# Editing a minibinder against a DUF3223 domain-containing protein

The target is a DUF3223 domain-containing protein from Gammaproteobacteria.

Target sequence: MGKAKPVTIAGRMFTSQGEAQDYFKSQKKELLPEGPIKEGLLFNALKDVYERYCDNSPGYELNGRLITAFSVDFEKRKIGNSWVTHPCYKVHFSNNEIRPFSVDKAVQSVANSTK

Starting binder sequence: GVSRKEAKELVDFLVKAGLIYPDEEDYISLIEDLMTISSKDFRRLFRSIKDNVDKLDFFDVVNMIVIALGEKPYHN

Every structure and outcome here comes from computer prediction, not measurement.

## Asparagine 63 to aspartate, asparagine 76 to glutamine

The binder's Asn63 makes no lasting contact, while its terminal Asn76 hydrogen-bonds to target Tyr60 and Arg77. The prediction is that editing both weakens binding against the starting design, which remains the reference.

Neither new residue engages the target. Losing the terminal hydrogen bonds is a plausible cause, though the paired edits cannot be separated.

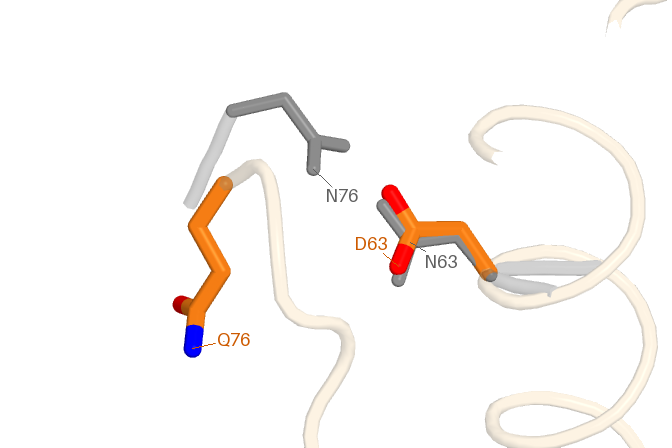
Asparagine 76 to glutamine and asparagine 63 to aspartate, overlaid on the new pose, with old side chains gray and new ones orange; target residues, blue in close-ups, are too distant to appear. Each close-up shows one of several predicted models, with close polar atoms joined by dashes; the text follows the consensus of the predictions, so the two can differ.

## Aspartate 26 to glutamate, leucine 69 to valine

Binder Asp26 hydrogen-bonds to target Ser82 and Trp83, and binder Leu69 rests against target Ile79. Compared with the reference, this variant shows essentially no change in predicted affinity and is set aside.

Glu26 trades those bonds for a salt bridge to target Lys76 and a hydrogen bond to Thr85, while Val69 only grazes Ile79. Gains and losses may cancel.

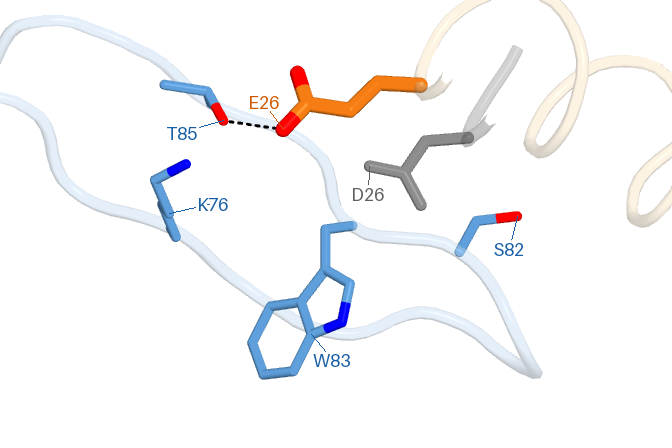
Aspartate 26 to glutamate, with target Lys76, Ser82, Trp83 and Thr85.

## Leucine 30 to glutamine, valine 66 to tyrosine

Binder Leu30 and Val66, on separate helices, both touch target Ile79. The variant's modelled binding is judged worse, so the reference stays.

Gln30 hydrogen-bonds to target Ser82 but leaves Ile79. Tyr66 keeps that contact and bonds to the target's Lys78 backbone. The new polar contacts may not repay lost hydrophobic cover.

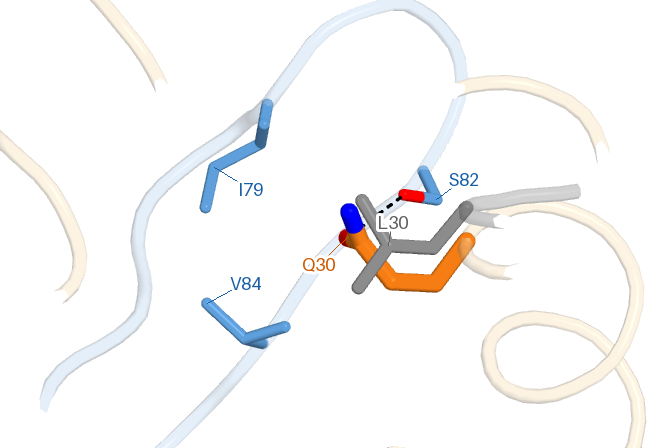
Leucine 30 to glutamine, with target Ile79, Ser82 and Val84.

## Proline 22 to arginine, phenylalanine 58 to leucine

Binder Pro22 brushes target Trp83, while binder Phe58 lies against target Glu75, Arg77 and Val84 through His86. The predicted interaction loses a great deal of strength, and the edits are dropped.

No reliable bound arrangement emerges. Leucine may underfill the space that the flat ring occupied, although Arg22 could also contribute.

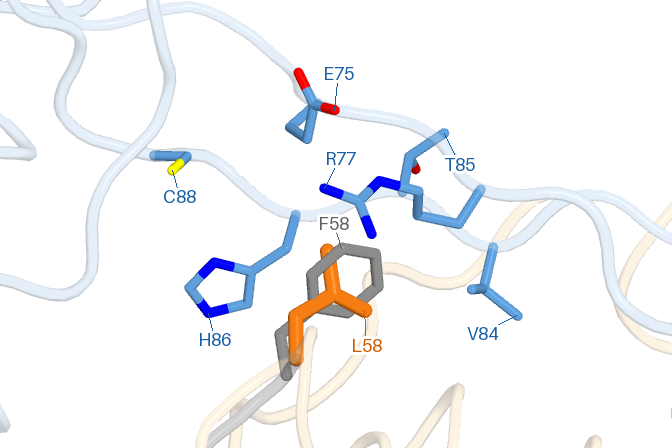
Phenylalanine 58 to leucine, with target Glu75, Arg77, Val84, Thr85, His86 and Cys88.

## Phenylalanine 59 to tyrosine, aspartate 60 to arginine

Binder Phe59 nestles among target Arg77, Cys88 and Pro100 through Ser102, and binder Asp60 forms a salt bridge with target Lys105. This variant is predicted to be strongly affinity-lowering and is discarded.

Its placement is uncertain. Arg60 would bring a positive charge toward the lysine, and the hydroxyl of Tyr59 may crowd its site.

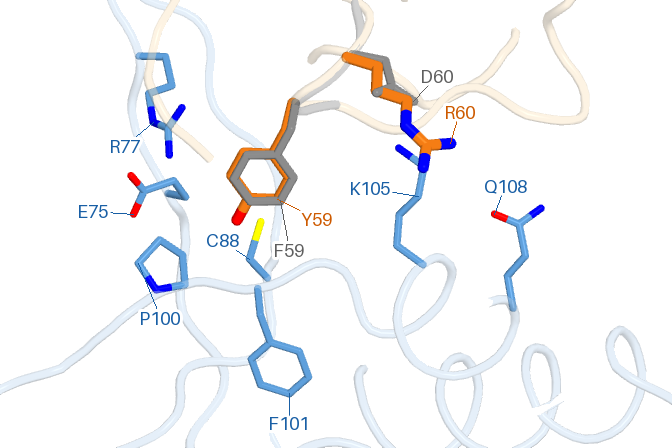
Phenylalanine 59 to tyrosine and aspartate 60 to arginine, overlaid on the earlier pose, with target Arg77, Cys88, Pro100 and Lys105 among those drawn.

## Leucine 19 to phenylalanine, tyrosine 21 to glutamate

In a binder loop, Leu19 skims target His86, and Tyr21 pairs backbones with target Thr85 while touching His86 and Pro87. These edits are expected to leave binding about unchanged, so the reference stands.

Glu21 loses the ring contacts but keeps the pairing, and Phe19 adds a backbone bond to His86. The main chain may matter most here.

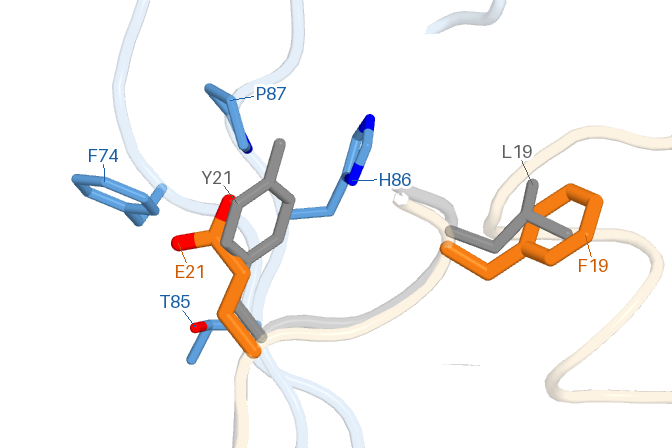
Tyrosine 21 to glutamate and leucine 19 to phenylalanine, with target Phe74, Thr85, His86 and Pro87.

## Valine 62 to glutamine, leucine 69 to tyrosine

Binder Val62 and Leu69 share a helix and meet target Ile79, with Val62 also touching target Arg77. The computed result is a large loss in affinity, and neither edit is kept.

The complex cannot be modelled with confidence. A polar amide or a bulky ring may disrupt the hydrophobic cluster around Ile79.

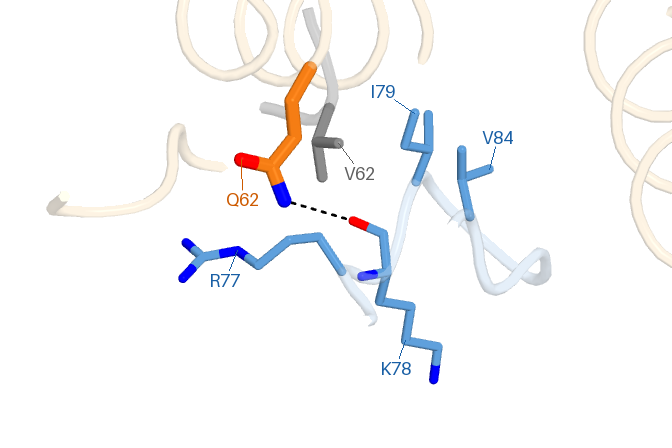
Valine 62 to glutamine, with target Arg77, Lys78, Ile79 and Val84.

## Isoleucine 20 to glycine, glutamate 71 to threonine

Binder Ile20 leans on target Val84, and binder Glu71 hydrogen-bonds to the target's Gly80 backbone. Predicted binding is roughly equivalent, and the reference is retained.

Gly20 makes only glancing contact and Thr71 nothing steady, suggesting that both original side chains contribute little.

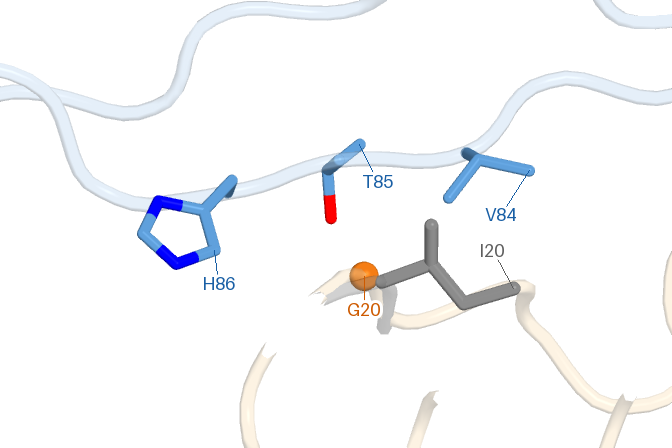
Isoleucine 20 to glycine, with target Val84, Thr85 and His86.

## Tyrosine 21 to glutamine, aspartate 26 to glycine

Binder Tyr21 and Asp26 contact the target from Ser82 and Trp83 along to Pro87. The modelled interaction keeps about the strength of the reference, which stays in place.

Only backbone hydrogen bonds survive, from Gln21 to target Thr85 and from Gly26 to target Ser82. These apparently suffice.

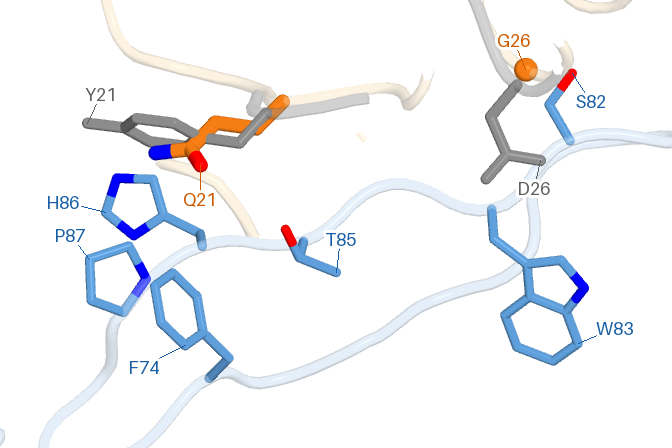
Tyrosine 21 to glutamine and aspartate 26 to glycine, with target Phe74, Ser82, Trp83 and Thr85 through Pro87.

## Aspartate 33 to proline, asparagine 76 to histidine

Binder Asp33, in a helix, hydrogen-bonds to target Asn81, while binder Asn76 bonds to target Tyr60 and Arg77. The variant is predicted to be affinity-lowering and is not adopted.

Both replacements lose these bonds, and proline may also distort the helix. Both variants lacking Asn76 fare worse, though neither isolates it.

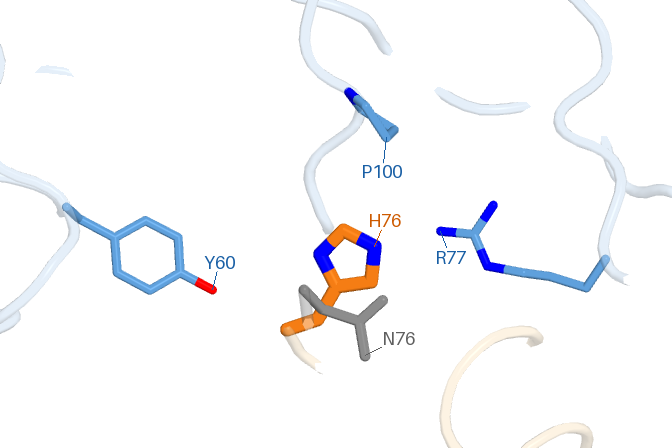
Asparagine 76 to histidine, with target Tyr60, Arg77 and Pro100.

## Lysine 55 to phenylalanine, glutamate 71 to glutamine

Binder Lys55 just reaches target Lys105, and binder Glu71 bonds to target Gly80. The prediction is that binding hardly changes, so the reference holds.

Phe55 stays marginal and Gln71 preserves the backbone contact, which apparently needs no charge.

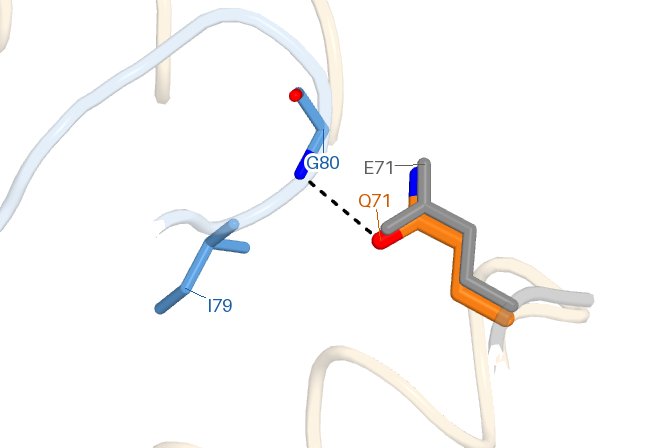
Glutamate 71 to glutamine, with target Ile79 and Gly80.

## Leucine 30 to asparagine, phenylalanine 58 to histidine

Binder Leu30 covers target Ile79, and binder Phe58 spans the target strands carrying Arg77 and Val84. Predicted affinity falls steeply, and the variant is abandoned.

No dependable pose is found. Both replacements are smaller and more polar, so either could leave nonpolar surface poorly covered.

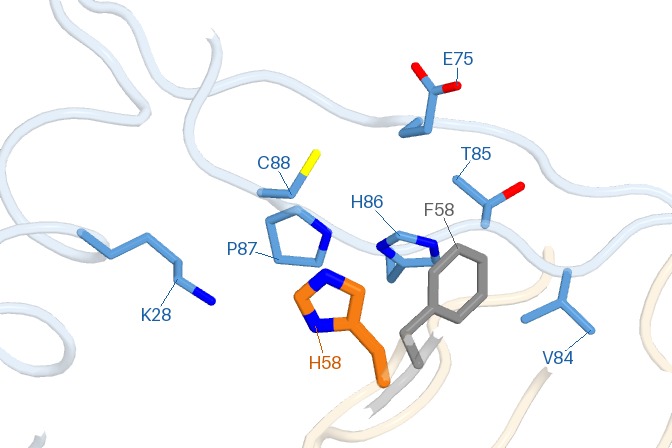
Phenylalanine 58 to histidine, with target Glu75 and Val84 through Cys88 among those drawn.

## Proline 22 to valine, aspartate 23 to serine

In the binder loop, Pro22 lightly touches target Trp83, and Asp23 has no stable partner. Modelled binding is judged far better, and this variant becomes the reference.

Val22 now sits against target Val84, binder Tyr21 reaches target Phe74, and Ser23 remains unengaged. Added hydrophobic contact and a loop freed from proline may help, but these modest changes do not fully explain so large a gain.

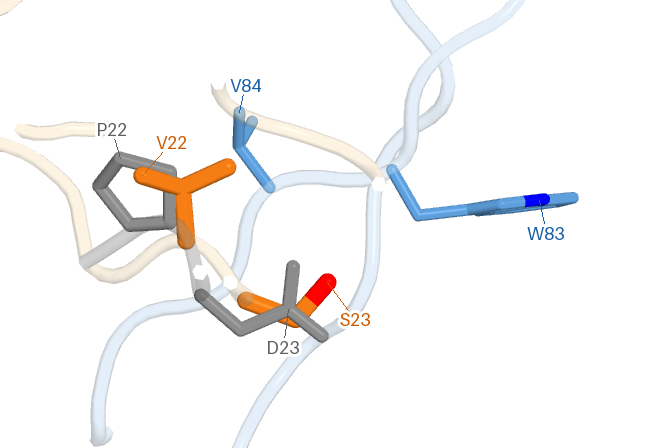
Proline 22 to valine and aspartate 23 to serine, with target Trp83 and Val84.

## Aspartate 26 to asparagine, phenylalanine 58 to tyrosine

Binder Asp26 bonds to target Ser82 and Trp83, while binder Phe58 touches target Glu75, Arg77 and Val84 through His86 without hydrogen bonding. The predicted interaction gains strength, and both edits join the reference.

Asn26 keeps aspartate's contacts. Tyr58 retains the ring contacts, adds target Cys88, and hydrogen-bonds to the backbones of Glu75, Arg77 and Val84. Unlike leucine or histidine, tyrosine preserves the six-membered ring while adding a hydroxyl. That likely helps, although Asn26 may share the credit.

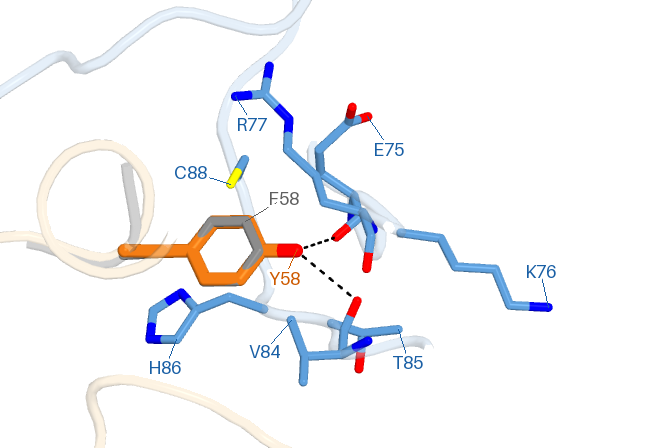
Phenylalanine 58 to tyrosine, with target Glu75 through Arg77, Val84 through His86, and Cys88.

## Leucine 30 to valine, phenylalanine 59 to methionine

Binder Leu30 meets target Ile79, and binder Phe59 fills the space by target Cys88 and Pro100. This variant is predicted to lower affinity sharply and is rejected.

No trustworthy complex results. Both replacements are hydrophobic, so leucine's reach or phenylalanine's shape may matter beyond greasiness alone.

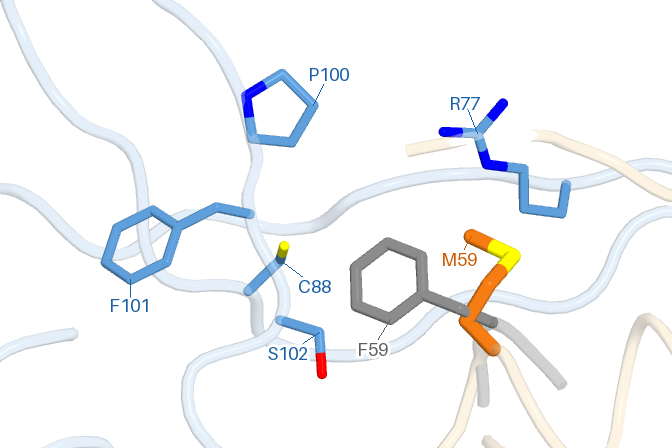
Phenylalanine 59 to methionine, with target Arg77, Cys88 and Pro100 through Ser102.

## Serine 29 to glutamate, glutamate 71 to tyrosine

Binder Ser29 and Glu71 hydrogen-bond to target Ser82 and Gly80, respectively. Binding is expected to stay about the same, and the reference is unchanged.

Glu29 gives up its bond, and Tyr71 lies against Gly80 instead of bonding to it. Both positions seem tolerant.

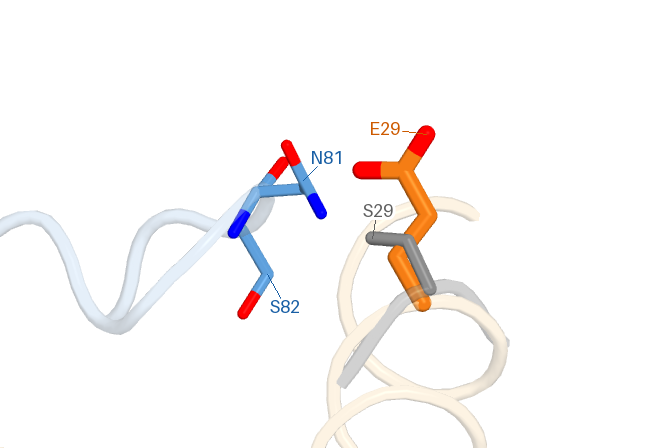
Serine 29 to glutamate, with target Asn81 and Ser82.

## What this target wants from a binder

The best design carries proline 22 to valine, aspartate 23 to serine, aspartate 26 to asparagine and phenylalanine 58 to tyrosine. It is predicted to bind far better than the starting design.

Final binder sequence: GVSRKEAKELVDFLVKAGLIYVSEENYISLIEDLMTISSKDFRRLFRSIKDNVDKLDYFDVVNMIVIALGEKPYHN

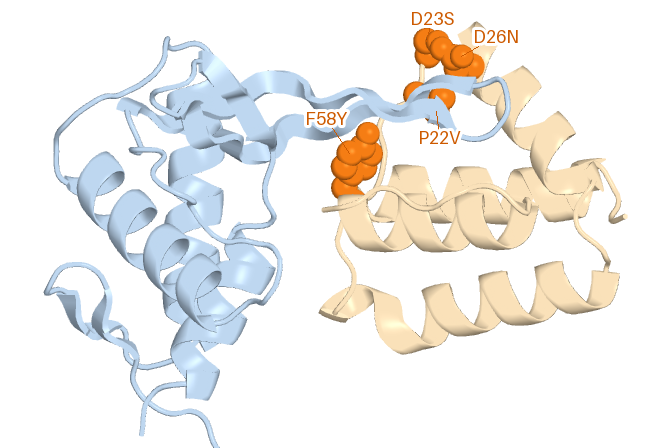
The final complex, with the target pale blue, the binder pale orange and the edited side chains as orange spheres.

Because the edits come in pairs, each single-position preference is an inference. The predictions favor two aromatic anchors on the binder: Tyr58, combining ring contact with hydrogen bonds to the target's backbone, and Phe59 beside target Pro100. They also favor aliphatic side chains around target Ile79, notably binder Leu30 and Val62, and Val22 against target Val84, accompanied by Ser23.

Among polar contacts, they favor keeping binder Asp60 opposite target Lys105, the hydrogen bonds of binder Asp33 and Asn76, and the backbone pairing between binder position 21 and target Thr85. Side chains at binder positions 19, 20, 21, 26, 29, 55 and 71 appear more negotiable.

The predictions argue against shrinking the aromatic anchors, putting polar residues at binder position 30 or 62, placing proline at 33, and reversing the charge at 60.